The surface that the binder covers on its target, the Pro11 protein from Sordariomycetes, is mostly β-strand. Valines dominate it, joined by a cysteine, a tryptophan and a lysine, and several glycines leave parts of it without side chains. Loops at its margin add charged residues of both signs. A binder here therefore needs greasy side chains for the strands and polar ones for the edges. Everything below about binding is inferred by computation; none of it has been observed in an experiment.

Target sequence: MSSGSGFSNSPQASVASSSPFHHTLVHVINRPDGSQASPTCITSLGSSGRKFVVSYSDAAVIVYDTKTGEQVGAMDSMESYDGSMKTGVNAIVATTTGLDRGSPHHRSILGNEDEMSSSGPTGGQSMTSSGVEGTIISGHEDRYVKFFDANSGQCTYNMLAHPDAISSLSLSPDGRELVSAGHDASLRFWSLEKRSCTQEITSHRVMRGEGVCSCVWSRDGRWVVSGGGDGVVKVFAR

Starting binder sequence: SDFDEIIEEMEKGKMDPESLKKIIPKLQAAADKSKNEEAKKLVAKAKALLSEEKENGVSTREVIKLIVAIIAALLSS

Backbone model:
Amino acid sequence: MSSGSGFSNSPQASVASSSPFHHTLVHVINRPDGSQASPTCITSLGSSGRKFVVSYSDAAVIVYDTKTGEQVGAMDSMESYDGSMKTGVNAIVATTTGLDRGSPHHRSILGNEDEMSSSGPTGGQSMTSSGVEGTIISGHEDRYVKFFDANSGQCTYNMLAHPDAISSLSLSPDGRELVSAGHDASLRFWSLEKRSCTQEITSHRVMRGEGVCSCVWSRDGRWVVSGGGDGVVKVFAR
Amino acid sequence: SDFDEIIEEMEKGKMDPESLKKIIPKLQAAADKSKNEEAKKLVAKAKALLSEEKENGVSTREVIKLIVAIIAALLSS
Repeated sequence: MSSGSGFSNSPQASVASSSPFHHTLVHVINRPDGSQASPTCITSLGSSGRKFVVSYSDAAVIVYDTKTGEQVGAMDSMESYDGSMKTGVNAIVATTTGLDRGSPHHRSILGNEDEMSSSGPTGGQSMTSSGVEGTIISGHEDRYVKFFDANSGQCTYNMLAHPDAISSLSLSPDGRELVSAGHDASLRFWSLEKRSCTQEITSHRVMRGEGVCSCVWSRDGRWVVSGGGDGVVKVFAR
Repeated sequence: SDFDEIIEEMEKGKMDPESLKKIIPKLQAAADKSKNEEAKKLVAKAKALLSEEKENGVSTREVIKLIVAIIAALLSS
């Protein structure tokens, strides 16, 4: 395993390189186990900027410390329902803590119970309880959306979201809804509290085996934007 | 409305690689006009991607993903 954090960390920006965007290389992070798998998705974890999540072409999902570049966690290795090689991760989002200050019932978001189940992936743990800081949500080639406790790495919920591979995920700014996009050319909206699909939109076309390839929730929560393999970008009001 | 026109064009048209290259400068202008720093950063990523792919062709899928993110950011302005 190569734990490639042998850098002498040099904070000096290379001003002479004249990038139009000032940036400094801080870390080069090699896969800690020596794997040659390529990163596929990256997202921040939590609101502090101290952690980020990387998914890889071999379906690994690893959490890193931003400051040190060291692995601080990993999600349980994927178990496809049928052991299919199509367990790859195509999309990752993570929840942020304290994001819904206007929630009329903060207790109801966390459920009526304060405790989290420590049982396996299908335990009695509520999706709303795991929607607090430290939930990682992944979208997969095997059509599932999976929920992980970022601290323990355990899969806490697993749902069949589309009839074809998931291509994109986005969380509403308040963390209560998820939009998923699939190769079936649909967008699906999910209430995380109700654990149910609340809307399906089928306005894109499948072209060359592609459907919707991207969906993003606007920061104010009023819009969802989608882009498809049909070459069209659409905007939906929420 | 210049931004509204961009959205309208993208909702109507099929975006090939050449059309996508022409859209990026328009999104840059919209990001600058609205002083939207997130959108500016995303446009910079799209420009870098297009430069990096010059010799190997443009990944239409990846450019579409960045355009979707740019539009979502600008809609929040």

The starting binder is a 77-residue bundle of helices, and two of them do most of the work. On helix 4, binder residues I64, V68, I71, A72 and L75 lie against target residues C213, V216, W223, V225 and V235, among others. On helix 1, the backbone of binder M10 hydrogen-bonds with the backbone of target V233, while the E11 side chain reaches K234 and the backbone of V235. At the margin, binder E38 forms a salt bridge with target R219, and S76 hydrogen-bonds to the backbone of R219 and D220. Each variant below is compared with the parent, the best design so far.

The first variant combines K to T at position 14, E to D at 38, K to I at 65 and A to L at 72. In the parent, K14 grazes target D230 and G231, E38 pairs with R219, K65 touches S214, and A72 sits against V216 and V225. The calculation strongly disfavors the set, and the parent stays. No reliable pose emerges, so the new contacts are unknown. Leucine is much larger than alanine and may be too bulky beside the two valines, but three other substitutions share the result.

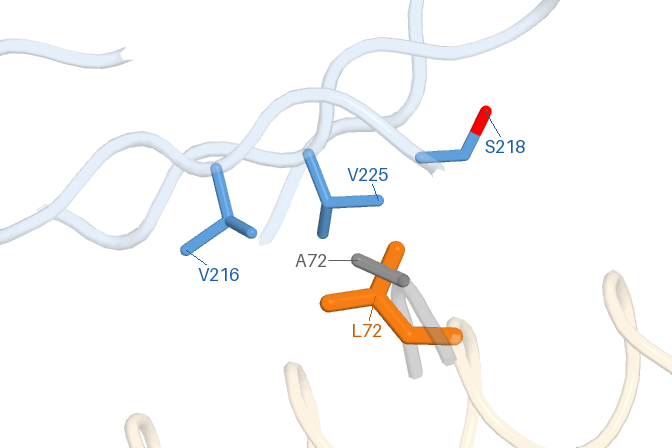
A72L on the binder, with target residues V216, S218 and V225; the old side chain is gray, the new one orange and the target blue. Throughout, dashed lines are the polar contacts of just the one model drawn; some don't hold up in repeat predictions, and the text doesn't count them.

Next come K to P at position 14 and E to M at 38, which replace the lysine near D230 and G231 and the glutamate paired with R219. The calculation neither favors nor disfavors this variant, and the parent is kept. P14 still brushes G231, while M38 has no lasting contact with the target. The salt bridge to R219 is lost at no visible cost, perhaps because an exposed charge pair adds little when water can serve both partners.

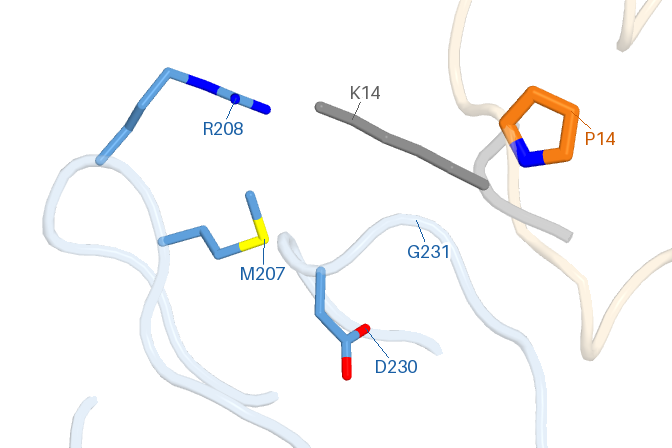
K14P on the binder, with target residues M207, R208, D230 and G231.

Another variant carries E to I at position 11 and I to M at 71. E11 lies along target K234 and hydrogen-bonds to the backbone of V235; I71 rests on V225. This pair is disfavored by the calculation, so the parent remains. M71 keeps V225 and also reaches V233, whereas I11 only skims V233. Isoleucine can neither hydrogen-bond through its side chain nor offer K234 a negative charge, which may explain the loss, although the pair is not separated.

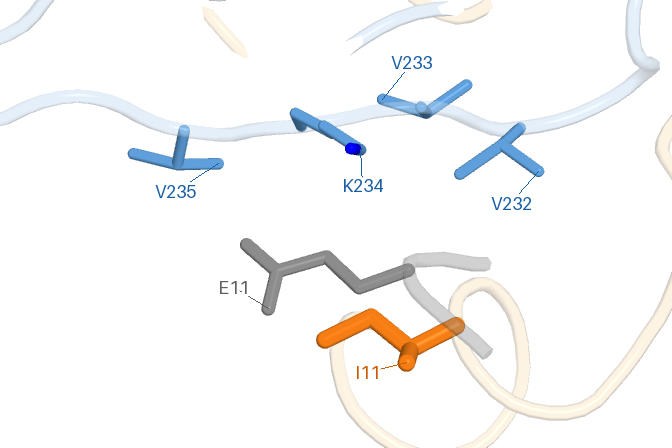
E11I on the binder, with target residues V232, V233, K234 and V235.

Four substitutions follow: E to A at position 11, G to S at 13, A to Q at 72 and L to V at 75. Besides the E11 and A72 contacts already described, G13 lies loosely by target G231 and V232, and L75 covers W223 and V235. The variant is strongly disfavored, and the parent is unchanged. Its pose is too uncertain to read. Glutamine would bring a polar group to V216 and V225, a likely mismatch, but the shortened L75 and the lost E11 side chain are equally open to suspicion.

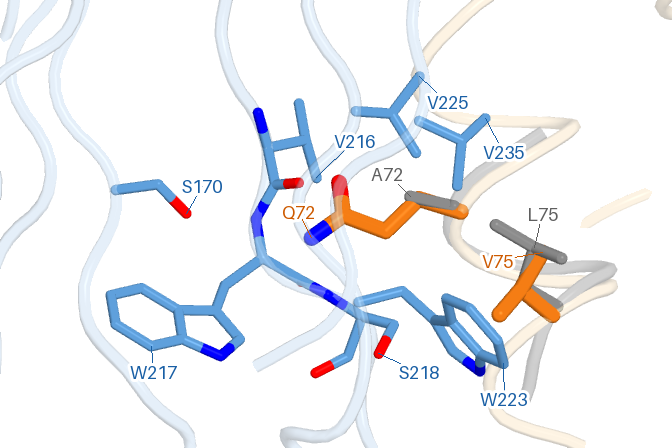
L75V and A72Q on the binder, laid onto the parent's pose, with target residues S170, V216, W217, S218, W223, V225 and V235.

E to R at position 8 and A to K at 69 are tried together. E8 has no steady partner on the target, and A69 only skirts V216. The calculation favors this variant, and both substitutions pass into the new parent. Yet R8 still finds no steady partner, and K69 meets V216 as lightly as alanine did. The contacts do not explain the gain.

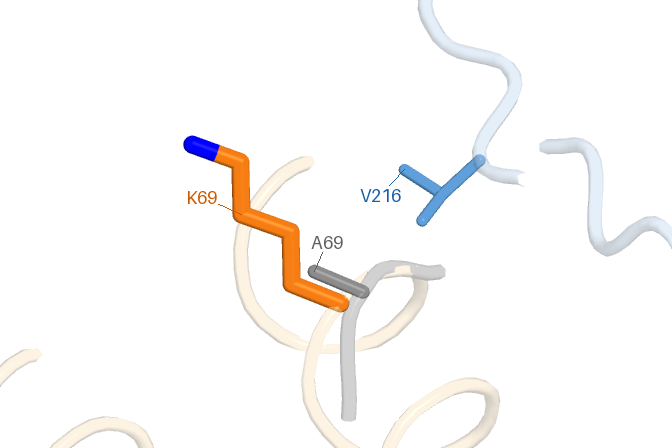
A69K on the binder, with target residue V216.

From this new parent, one variant changes E to S at position 62 and V to D at 68. E62 does not touch the target, while V68 is central, meeting S214, V216, V225, S226 and V233. The pair is strongly disfavored by the calculation, and the parent holds. No dependable pose is available. The probable culprit is D68, since a negative charge is poorly suited to a cluster of valines, though E62S is not tested apart from it.

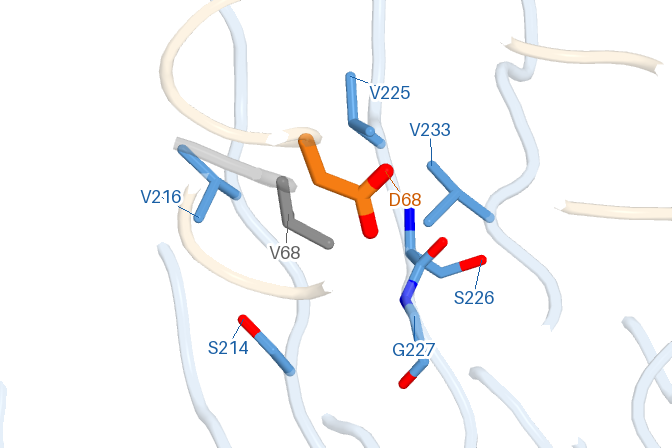
V68D on the binder, laid onto the parent's pose, with target residues S214, V216, V225, S226, G227 and V233.

The next set is E to V at position 11, G to Q at 13, E to N at 52 and R to W at 61. E11 hydrogen-bonds to the backbone of target V235, G13 skims G231 and V232, E52 is free of the target, and R61 lies on C213 and E210 with a salt bridge to the latter. The calculation strongly disfavors the combination; the parent stays. W61 still covers E210 and C213 but has no charge to pair with E210, and V11 makes only glancing contacts. The backbone hydrogen bond between binder M10 and target V233 also disappears. Lost polar pairing is a reasonable explanation, not one that singles out a position.

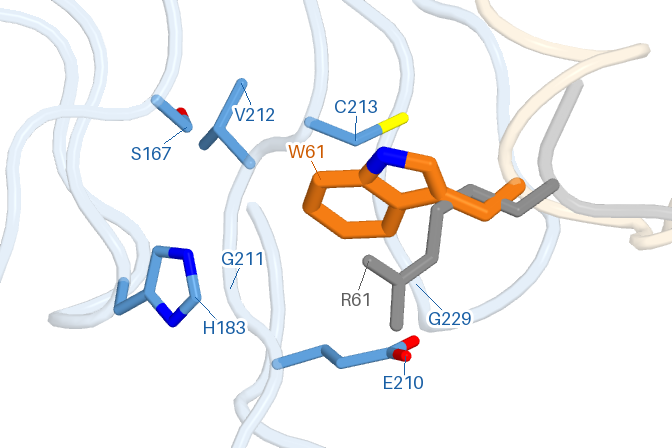
R61W on the binder, with target residues S167, H183, E210, G211, V212, C213 and G229.

Here D becomes P at position 4, V becomes A at 58, K becomes P at 69 and S becomes A at 76. D4 and V58 are away from the target, K69 grazes V216, and S76 touches R219 and hydrogen-bonds to the backbone of R219 and D220. The variant is favored by the calculation, and all four substitutions are carried forward in a new parent. P69 now rests firmly on V216, and A76 sits on D220 without the old hydrogen bonds. Nonpolar proline probably suits V216 better than charged lysine does, but the share owed to each substitution is unknown.

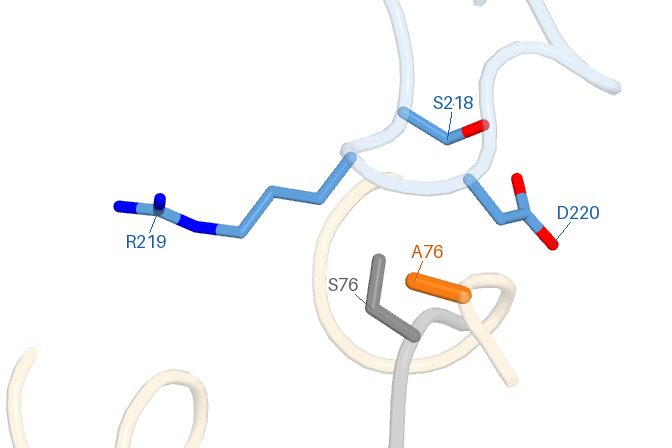
S76A on the binder, with target residues S218, R219 and D220.

Position 11 returns with E to Q, alongside R to E at 61. E11 still contacts target K234 and hydrogen-bonds to the backbone of V235; R61 lies on E210 and C213. The calculation sees almost no difference, so the parent is retained. Q11 keeps K234 but not the hydrogen bond, and E61 keeps C213 while placing a like charge near E210. Glutamine's similar size and polarity may help it stand in for glutamate.

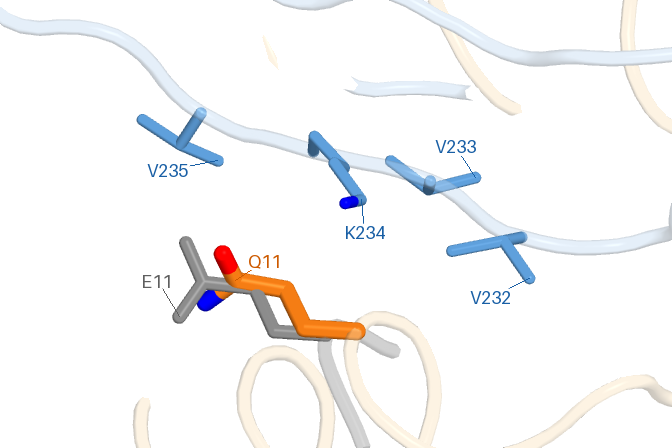
E11Q on the binder, with target residues V232, V233, K234 and V235.

A to G at position 44 and L to T at 75 make up another variant. A44 has no steady target contact, and L75 covers target W223 and V235. The result is strongly disfavored, leaving the parent in place. The pose cannot be trusted. Threonine is smaller and more polar than leucine, so it probably covers W223 and V235 less well; glycine, which can loosen a helix, may also contribute.

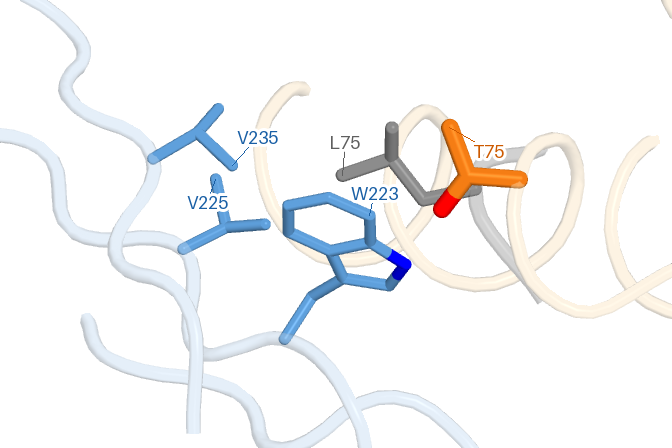
L75T on the binder, laid onto the parent's pose, with target residues W223, V225 and V235.

A to V at position 44, I to T at 64, V to I at 68 and S to R at 77 are then combined. I64 nestles against target C213, G227 and G231, V68 against S214, V216 and V225, and the other two positions are clear of the target. Again the calculation strongly disfavors the variant, and the parent survives. With no settled pose, the contacts give no explanation. T64 gives up greasy surface for a hydroxyl, a plausible loss, but I68 could equally be too large.

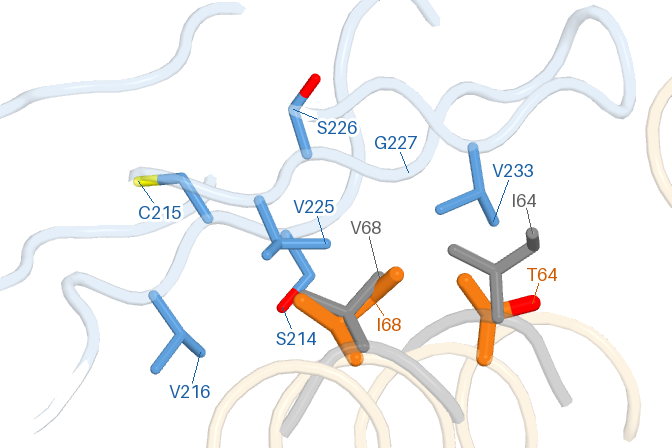
V68I and I64T on the binder, with target residues S214, C215, V216, V225, S226, G227 and V233.

R to E at position 61 reappears, now with A to F at 76. R61 touches target E210 and C213, and A76 touches D220. This variant is strongly disfavored by the calculation and is not carried forward. Its contacts cannot be read with confidence. Because R61E is nearly neutral beside E11Q, suspicion falls on F76, whose bulky ring may not fit where alanine does.

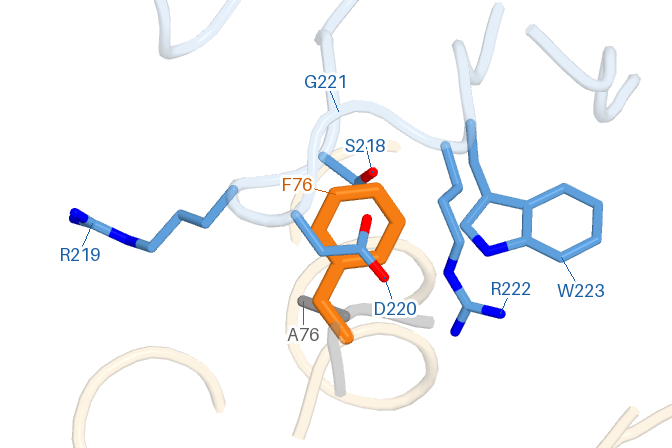
A76F on the binder, laid onto the parent's pose, with target residues S218, R219, D220, G221, R222 and W223.

The following variant joins E to I at position 11, E to F at 38, A to V at 48 and I to D at 64. E11 holds K234 and the backbone of V235, E38 pairs with R219, A48 is off the target, and I64 sits on C213, G227 and G231. Strongly disfavored, it leaves the parent as before. No firm pose results. A charged D64 in place of a greasy isoleucine is a likely contributor, as is the loss of E11.

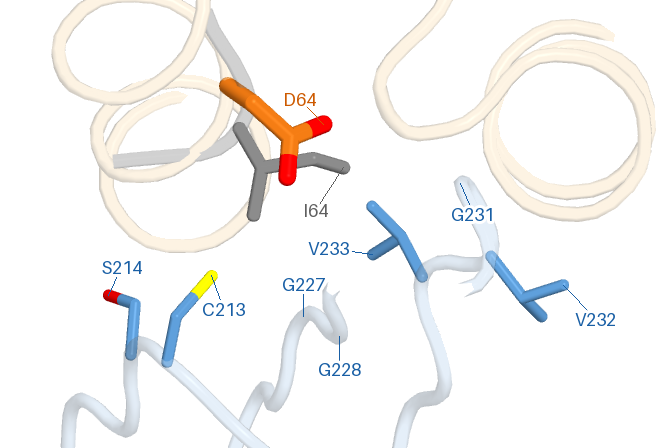
I64D on the binder, laid onto the parent's pose, with target residues C213, S214, G227, G228, G231, V232 and V233.

Milder changes make up the next set: E to D at position 11, I to V at 64, A to S at 72 and S to P at 77. The first three replace residues at K234 and V235, at C213 and the glycines, and at V216 and V225; S77 has no steady contact. The calculation strongly disfavors them together, and the parent stays. The pose is unreliable. Valine and aspartate are each one carbon shorter than the residues they replace, so lost reach is possible, but no single cause can be isolated.

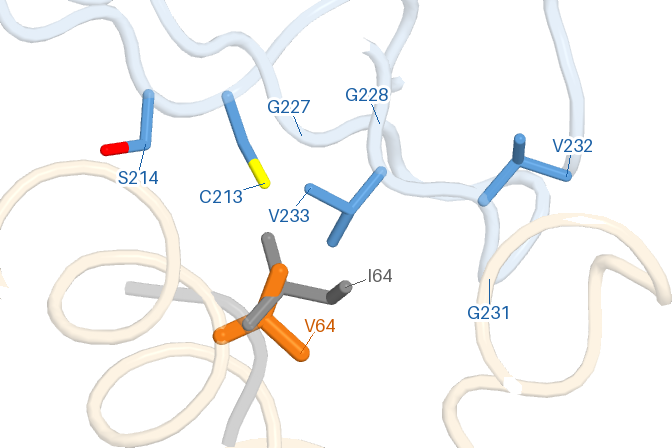
I64V on the binder, laid onto the parent's pose, with target residues C213, S214, G227, G228, G231, V232 and V233.

M to Y at position 10 is paired with A to L at 48. M10 covers target V233 and shares a backbone hydrogen bond with it; A48 is away from the target. The pair is disfavored, and the parent is kept. Y10 only grazes V232 and V233, and the backbone hydrogen bond is gone, while binder K41 and A44 gain contacts with target F21 and P20. Tyrosine's rigid ring may fit less well than flexible methionine.

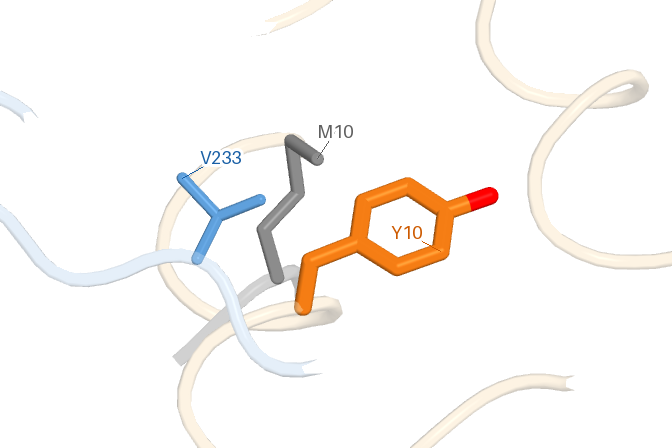
M10Y on the binder, with target residue V233.

E to T at position 52, R to W at 61, K to Y at 65 and A to I at 72 arrive together. E52 is free of the target, R61 lies on E210 and C213, K65 on C213, and A72 on V216 and V225. The calculation strongly disfavors this variant, so the parent stands. No trustworthy pose shows what the new side chains do. Three of them are bulkier at the interface, and crowding is a fair guess.

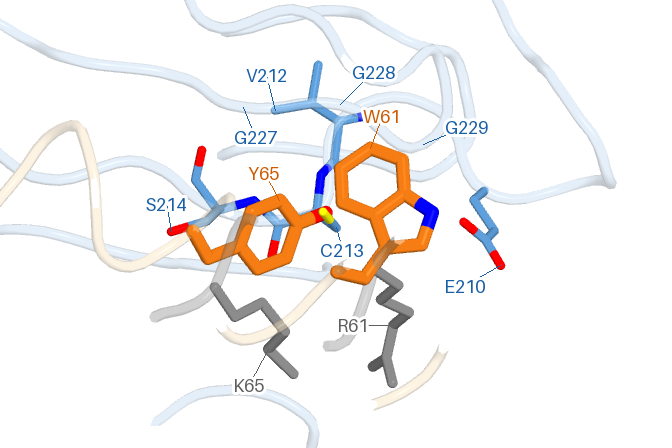
R61W and K65Y on the binder, laid onto the parent's pose, with target residues E210, V212, C213, S214, G227, G228 and G229.

The best design is therefore the parent that carries D4P, E8R, V58A, A69P and S76A relative to the start, and the calculation strongly favors it over that starting binder.

Final binder sequence: SDFPEIIREMEKGKMDPESLKKIIPKLQAAADKSKNEEAKKLVAKAKALLSEEKENGASTREVIKLIVPIIAALLAS

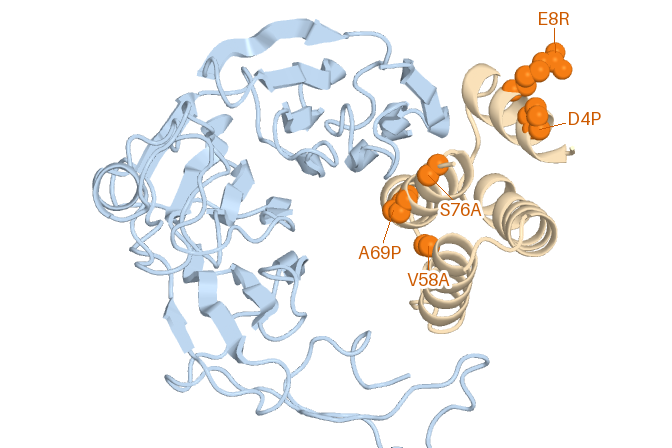
The whole final complex, with the target pale blue, the binder pale orange and the side chains that differ from the start shown as orange spheres.

For this target, the predictions favor a greasy helix 4 set against the valine-rich strands. Binder positions 64, 68 and 75 carry much of that contact and are best left as I, V and L. Every variant that alters them is strongly disfavored, whether the newcomer is polar or merely a different size, though always in company with other substitutions. Position 72 seems to want something small and nonpolar: L, I, Q and S all appear in strongly disfavored sets. Position 69, beside target V216, accepts proline within a favored set.

On helix 1, M10 is worth keeping for its contacts with target V233, and position 11 for a polar side chain long enough to reach K234. Glutamate serves there and glutamine seems tolerable, while A, V, I and D occur only in disfavored variants. The edges are more forgiving. The salt bridge from E38 to target R219 looks dispensable, and R61 can become glutamate in one nearly neutral pair, but tryptophan at 61 appears only in strongly disfavored sets. At position 76, small alanine is accepted and phenylalanine is suspect.

The predictions thus advise against placing charge among the valines, bulk where alanine fits, or several changes at once across the central contacts. They also show that useful substitutions can lie where contacts are few, for reasons the modelled interface does not reveal.